# Nanobody substitutions against a bacterial recombinase domain

The target was the catalytic domain of a bacterial resolvase/invertase-type recombinase, and the binder was a 124-residue nanobody (VHH).

Target sequence: MNIGYARVSTSGQDLELQRQLLTQSGCARIFEEKISGAKMERPELMRLLDHLRPGDVVVVSRLDRLARSTIDLLSIAEQLNRLGAGLQSLSEPWLSFSEDDRTI

Starting nanobody: QVQLQESGGGLVQAGGSLRLSCATSTHLSSIYSIAWFRQAPGKEREFVAVLRLRRGRTDYANSVKNRFTISRDNAKNTVYLQMNSLKPEDTAVYYCAARRYRPDGTVSLGYSNWGQGTQVTVSS

Backbone model:
Amino acid sequence: MNIGYARVSTSGQDLELQRQLLTQSGCARIFEEKISGAKMERPELMRLLDHLRPGDVVVVSRLDRLARSTIDLLSIAEQLNRLGAGLQSLSEPWLSFSEDDRTI
Amino acid sequence: QVQLQESGGGLVQAGGSLRLSCATSTHLSSIYSIAWFRQAPGKEREFVAVLRLRRGRTDYANSVKNRFTISRDNAKNTVYLQMNSLKPEDTAVYYCAARRYRPDGTVSLGYSNWGQGTQVTVSS
Repeated sequence: MNIGYARVSTSGQDLELQRQLLTQSGCARIFEEKISGAKMERPELMRLLDHLRPGDVVVVSRLDRLARSTIDLLSIAEQLNRLGAGLQSLSEPWLSFSEDDRTI
Repeated sequence: QVQLQESGGGLVQAGGSLRLSCATSTHLSSIYSIAWFRQAPGKEREFVAVLRLRRGRTDYANSVKNRFTISRDNAKNTVYLQMNSLKPEDTAVYYCAARRYRPDGTVSLGYSNWGQGTQVTVSS
């Protein structure tokens, strides 16, 4: 199942564009957040991760919607790997991965 | 630890073709994906194409879609970039890079191994 995640730090106009792109990509469900710049908590991302099943693919329009830093992105990617879930970025396809492509 | 070597660059007229090669020091089965990037003078490195080796899935930058094709030869441990209908804006140094499996079979996030690059120059 493709599950979308959208995030903005300010007004929601960019959020509507992210919704459109994720819907066009076949996301069955989209989790959305509006998070002020300094906040570290992402409750909708946590809810998304709690709903993941092996073979699900998390879809984002850009990786910077998912993570604020390289360290953060690595941490999220590690968690997805352990859950047997994939990651698809619409803007960075060379960094996407899925369960079908893993060894084991 | 994966070593990559690009070859096949050169000077070509607009509308022409080149095939780049990325030879790897390991069997392709140990590599998750091979991607091509390019960097023109004064510009940032940009994505060109990626081949995910297990199932052969590909993606291309919009600027090269339908003109470039990424492919492989397992026996030679080599990935190719066939570049057709070349334009002056394709002039750049082309790099191949590898994204590896970790020991546990999961996928590393980044591209940790890069070739030295091969120059492609397209004259008008």

The site comprised a helical face of the target carrying L73, L74, E78 and N81, a hydrophobic patch at P93, W94 and L95, and the stretch from S96 to T103, which includes the acidic D100 and D101. The nanobody's framework covered P93 and W94, CDR2 faced the aspartates, and CDR3 reached across to the helix. Residues are numbered sequentially along each chain, not by an antibody scheme.

All structures and binding effects here were computed, and none was measured. Each variant was made from the best design so far and compared with it. Substitutions always refer to the nanobody.

## R55->Y

In CDR2, R55 lay against the target's D100 and hydrogen-bonded to its backbone. Tyrosine here was predicted to be deleterious, and the variant could not be placed reliably on the target. Giving up a positive charge beside an acidic patch may have been costly in this background.

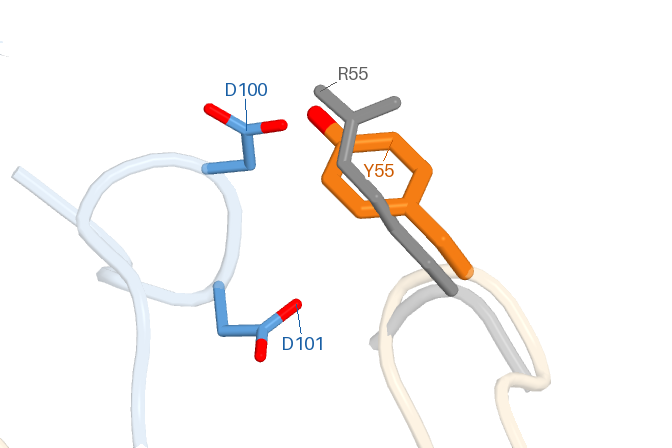
R55->Y near target D100 and D101, with the old side chain in gray, the new one in orange and target residues in blue. In every panel, a dashed line is a polar contact in that particular model; the text follows the consensus of the predictions, so the two can differ.

## R99->S

R99 of CDR3 hydrogen-bonded to the target backbone at W94, L95 and S96 and rested against L95. The change to serine was expected to hurt, and no dependable binding mode emerged. Arginine can donate hydrogen bonds to several carbonyls at once, which serine is probably too short to reach.

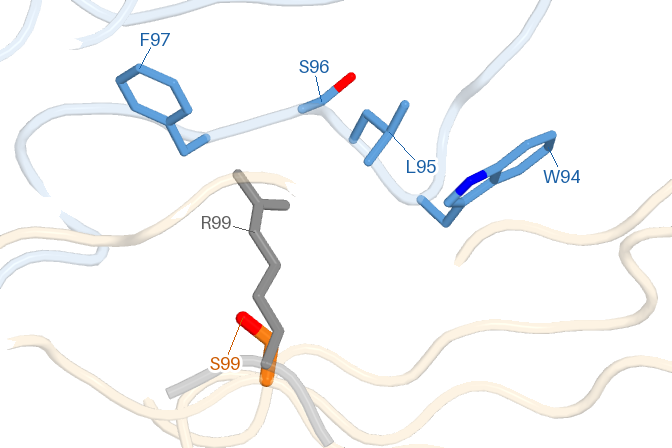
R99->S with target W94, L95, S96 and F97.

## T106->I/Y111->P

Both positions are in CDR3. T106 touched the target's N81, while Y111 lay against W94 and L95 and hydrogen-bonded to the W94 backbone. Together the substitutions were predicted to be neutral, so the starting design stayed in place.

I106 still met N81, but P111 only grazed its neighbors. The nanobody also lost V50's contact with W94 and Y101's hydrogen bond to the D101 backbone. Meanwhile its Y32 gained contacts with the target's S98 and R102, and its R52 with D101. These shifts may have offset one another.

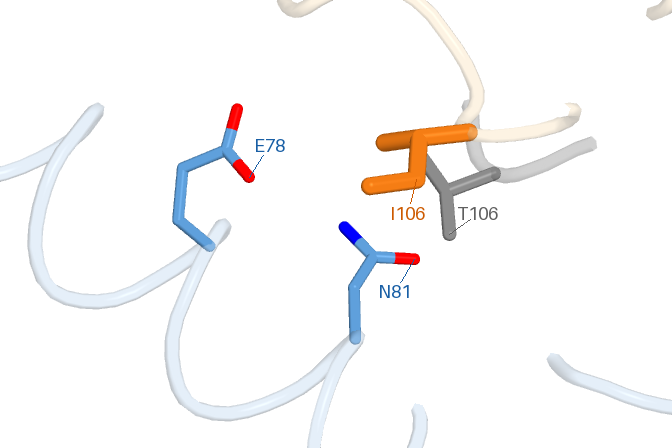
T106->I with target E78 and N81.

## L109->F

L109 in CDR3 sat against L73 and L74 on the target helix. Phenylalanine was predicted to be beneficial, and this variant became the best design so far.

The ring kept both leucine contacts and extended to A77 and L95, while the nanobody's R99 picked up contact with F97. The larger nonpolar side chain probably filled the space between the helix and L95 more completely.

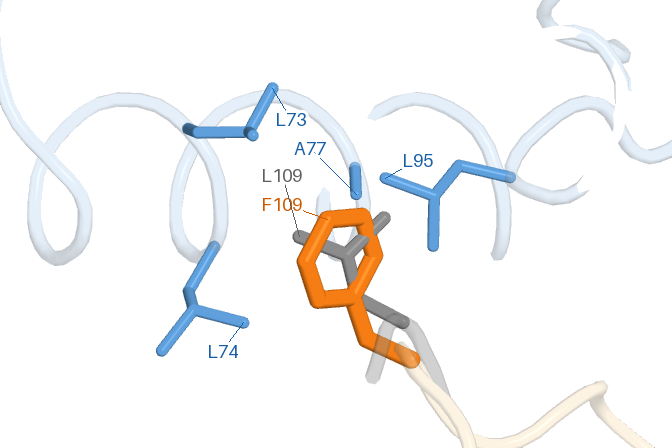
L109->F with target L73, L74, A77 and L95.

## F109->R

The newly introduced F109, nestled among the target's L73, L74, A77 and L95, was replaced with arginine. This was predicted to be strongly harmful and left the binding mode uncertain. Burying a charge among nonpolar side chains is costly, which likely explains the result. F109 was retained.

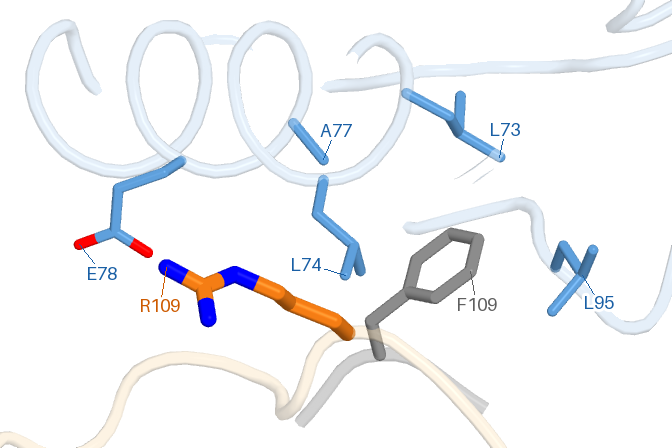
F109->R with target L73, L74, A77, E78 and L95.

## G105->S

G105 in CDR3 made only glancing contact with the target's R102. Serine was predicted to be harmless but offered no advantage, and it was not kept. It touched that arginine just as lightly, suggesting that a small side chain had room here but little to interact with.

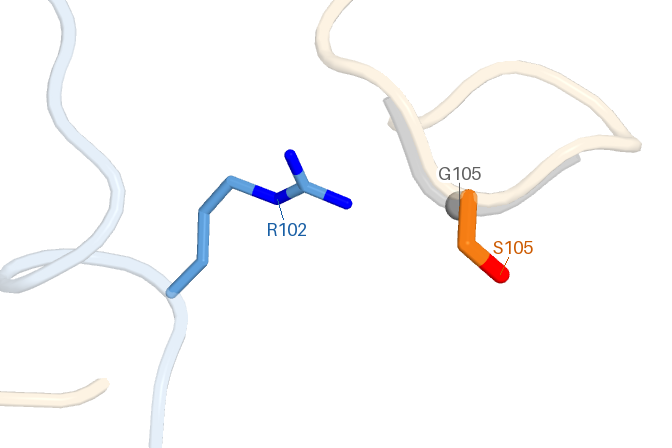
G105->S with target R102.

## T106->E

The nanobody's T106 rested on the target's N81. Glutamate at this position was expected to hurt.

E106 kept the N81 contact, and hydrogen bonds appeared from the nanobody's R57 to S98 and from its G105 backbone to T103. These contacts do not explain the decline. One possibility is that a carboxylate lost hydration here without finding a charged partner.

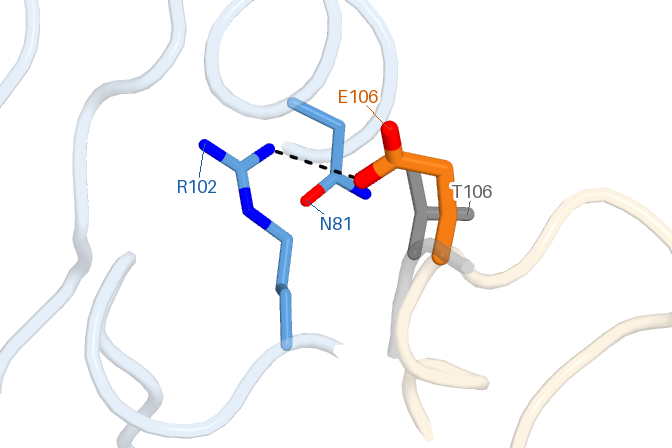
T106->E with target N81 and R102.

## R99->I

In the best design so far, R99 bonded to the target backbone from W94 to S96 and touched L95 and F97. Isoleucine was predicted to be strongly deleterious, with no reliable placement of the nanobody. Its side chain is nonpolar like L95 and F97 but cannot form hydrogen bonds, so arginine's polar tip seems to have mattered more than hydrophobic contact.

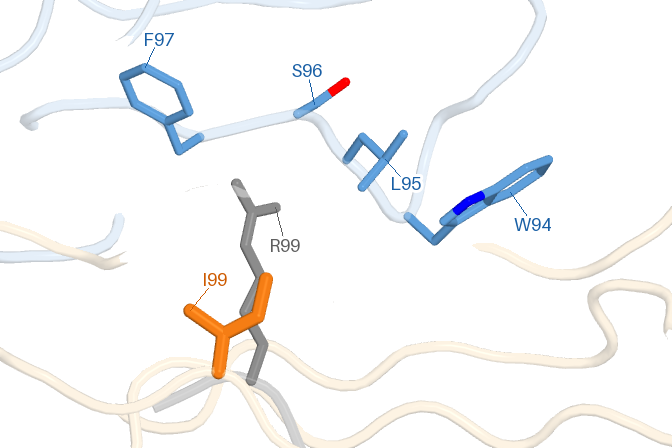
R99->I with target W94, L95, S96 and F97.

## R57->W

R57 in CDR2 formed a salt bridge with the target's D101. Replacing it with tryptophan was predicted to be harmful.

W57 merely brushed P93, and the nanobody's R52 lost its hydrogen bond to the P93 backbone. The bulky ring apparently found little to compensate for the missing charge pair.

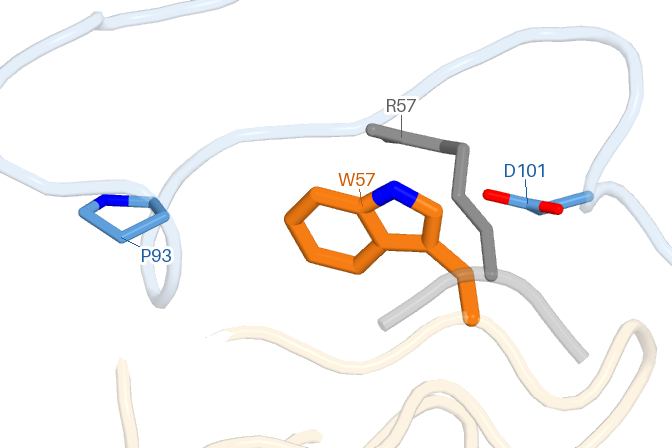
R57->W with target P93 and D101.

## R102->N/Y111->N

The nanobody's R102, in CDR3, formed a salt bridge with the target's E78, and its Y111 covered W94 and L95 while bonding to the W94 backbone. Asparagine at both positions was expected to hurt severely, and the modelled complex was unreliable. The variant removed a charge and an aromatic ring together, so on its own it could not show which loss mattered.

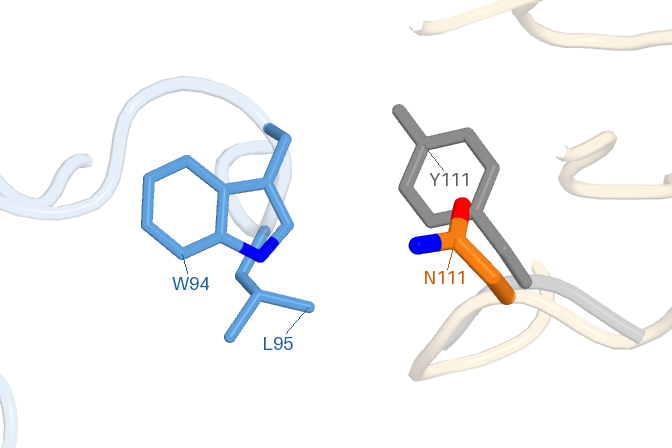
Y111->N, from the double substitution, with target W94 and L95.

## Y111->N

Here only Y111 changed, with its contacts to the target's W94 and L95 at stake. The substitution was predicted to be strongly deleterious, again without a trustworthy binding mode.

It was therefore enough to account for the preceding result, leaving the effect of R102->N unknown. Since proline had been tolerated alongside T106->I, the problem may have been a polar amide against the hydrophobic patch as much as the missing ring.

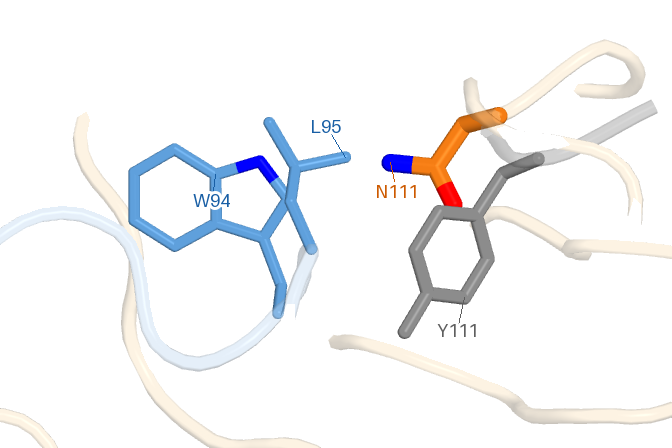
Y111->N alone, with target W94 and L95.

## R99->H

Histidine took the place of R99, the nanobody's link to the backbone of W94, L95 and S96. The prediction was that this would be harmful.

H99 made only slight contact with W94, and the nanobody's F109 now touched F97. Although histidine can donate hydrogen bonds, it probably lacked the reach and geometry to reproduce those of arginine.

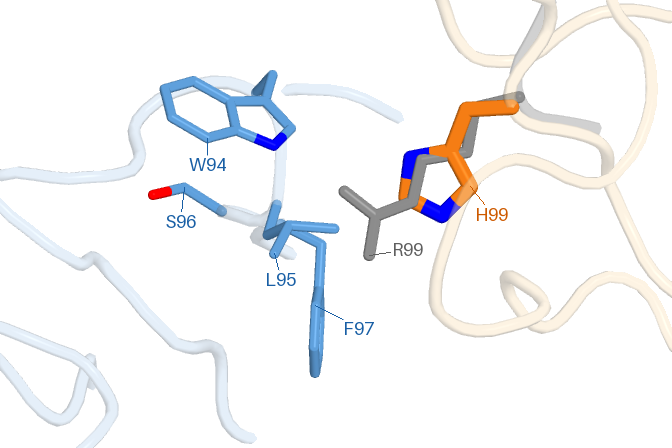
R99->H with target W94, L95, S96 and F97.

## R52->V/R57->S

Both CDR2 arginines formed salt bridges with the target's D101, and R52 also lay against that residue and bonded to the P93 backbone. The pair of substitutions was predicted to be highly deleterious, and no convincing complex was obtained. Stripping these positive charges from around D101 was the likely cause, though the share of each could not be separated.

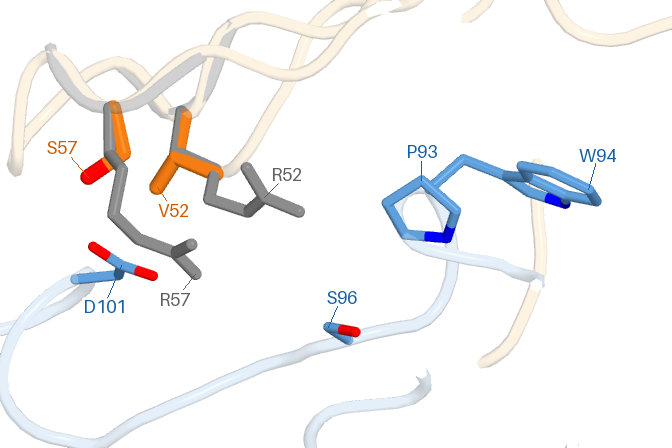
R52->V/R57->S laid onto the earlier design's pose, with target P93, W94, S96 and D101.

## R52->Y/R54->K

R52 paired with the target's D101 and bonded to the P93 backbone. Nearby in CDR2, R54 touched the target's D101 and R102 and bonded to the backbone of the latter. This combination was expected to hurt.

Y52 hydrogen-bonded to the backbone at P93 and S96 and still touched D101. K54 preserved the arginine's contacts and added T103, whose backbone also gained a bond from the nanobody's Y101. Losing the R52 salt bridge may have outweighed these additions, but neither substitution was tested alone.

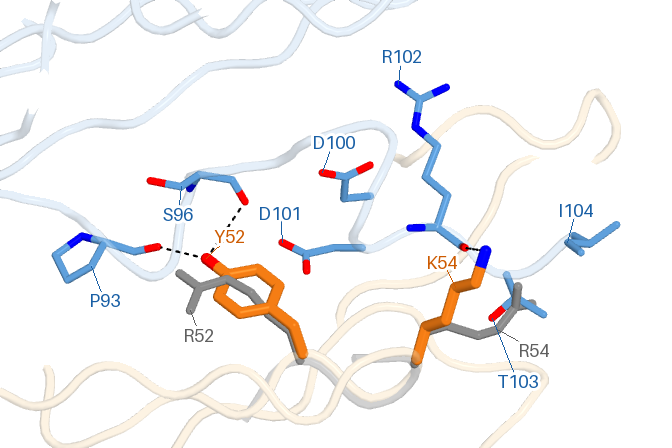
R52->Y/R54->K with target P93, S96, D100, D101, R102, T103 and I104.

## V50->A/Y111->P

V50 in CDR2 and Y111 in CDR3 both rested on the target's W94, with Y111 also bonding to its backbone and touching L95. Changing them together was predicted to be very harmful.

A50 had no consistent target contact, and P111 retained only W94 packing. The nanobody's R52 also lost its bond to P93, and R99 its contact with F97. Shrinking both side chains may have left W94 poorly covered. The earlier neutral variant with P111 differed at positions 106 and 109 as well, so the blame could not be placed on A50 alone.

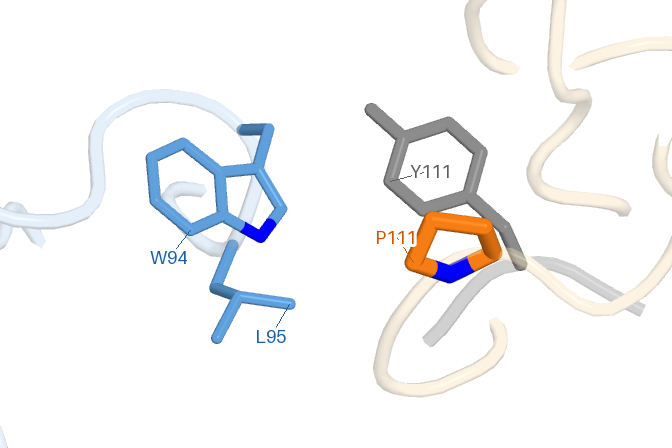
Y111->P, from the double substitution, with target W94 and L95.

## R99->A

Alanine removed most of the R99 side chain, which had bonded to the target backbone at W94 through S96 and touched L95 and F97. The effect was predicted to be deleterious.

A99 made no lasting contact with the target, although the nanobody's F109 reached F97. As with serine, isoleucine and histidine, loss of the backbone hydrogen bonds was the likely reason.

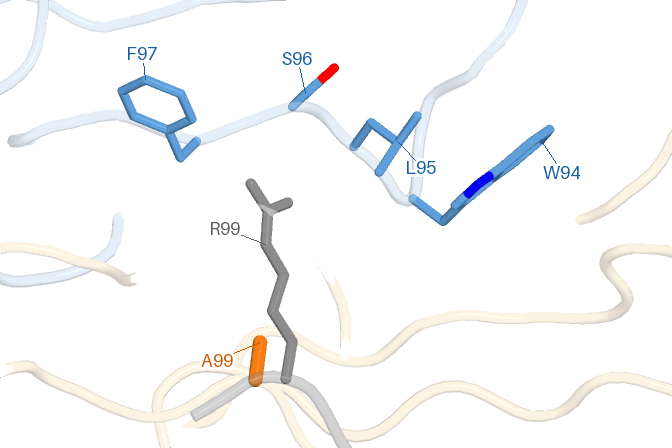
R99->A with target W94, L95, S96 and F97.

## V107->W

V107 in CDR3 only skimmed the target's N81, F97 and R102. Tryptophan was predicted to be strongly beneficial, making the design with W107 and F109 the best so far.

The indole lay against the target's F97, S98, E99, D101 and R102, probably filling space that valine had left open. The nanobody also gained a salt bridge from R55 to D100, a hydrogen bond from R57 to S98, and a backbone hydrogen bond between G105 and T103. Its R99 lost contact with F97, and its Y101 with the target's R102.

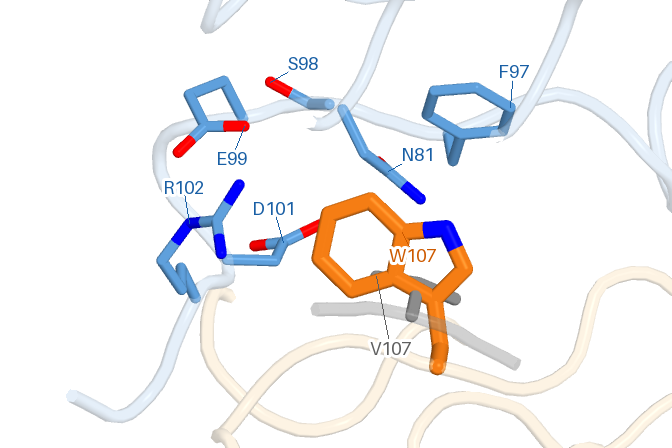
V107->W with target N81, F97, S98, E99, D101 and R102.

## R55->Y/G110->Y

R55 now formed a salt bridge with the target's D100, in addition to lying against it and bonding to its backbone. G110 in CDR3 scarcely reached L95. Tyrosine at both positions was expected to help, and both were carried forward.

Y55 lay against D100 and D101, while Y110 touched T70 and hydrogen-bonded to its backbone. The nanobody's F109 extended to L87. Its R52 gained a salt bridge to D101 and a bond to S98 while releasing P93, and R57 lost its bond to S98.

R55->Y alone had been predicted to hurt the starting design. The new foothold on T70 may have paid for it, or F109 and W107 may have changed its surroundings. No variant distinguished these explanations.

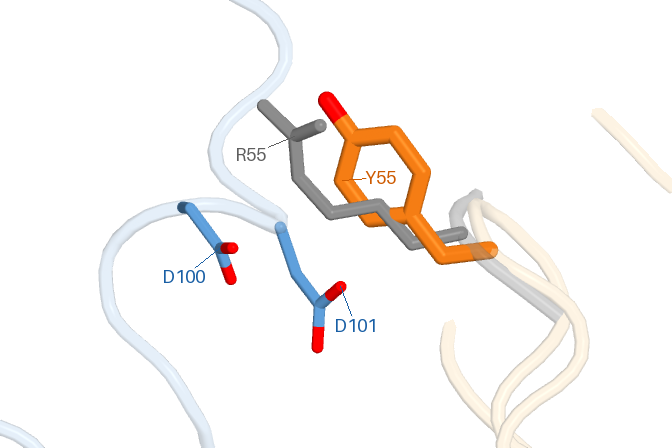
R55->Y, from the double substitution, with target D100 and D101.

## Final design

The best design overall carried R55->Y/V107->W/L109->F/G110->Y. It was predicted to be a large improvement on the start, with a confidently modelled interface.

Final nanobody: QVQLQESGGGLVQAGGSLRLSCATSTHLSSIYSIAWFRQAPGKEREFVAVLRLRYGRTDYANSVKNRFTISRDNAKNTVYLQMNSLKPEDTAVYYCAARRYRPDGTWSFYYSNWGQGTQVTVSS

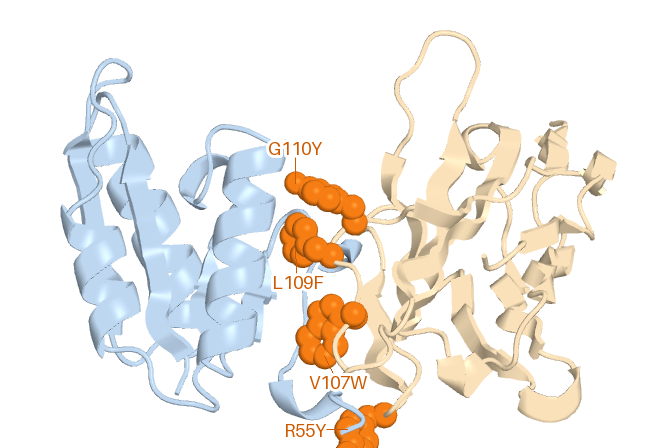
The final complex, with the target in pale blue, the nanobody in pale orange and the side chains that differ from the start as orange spheres.

## What this target wants from a binder

The predictions favored large aromatic side chains where CDR3 had room to spare: phenylalanine at 109, between the target helix and L95, and tryptophan at 107, against the stretch from F97 to R102. Tyrosines at 55 and 110 were favored only as a pair, on top of those changes.

They also favored keeping nonpolar cover on the target's W94, supplied by the nanobody's F37, F47, V50 and Y111, although the framework residues were never varied. The polar anchors were arginine at 99, for the backbone from W94 to S96, and arginines at 52 and 57, for the acidic patch around D101.

The changes predicted to be worth avoiding were a positive charge at 109, asparagine at 111, glutamate at 106, every tested replacement of R99, loss of the charges at 52 and 57, and shrinking 50 and 111 together. Added hydrogen bonds did not by themselves signal a better predicted design.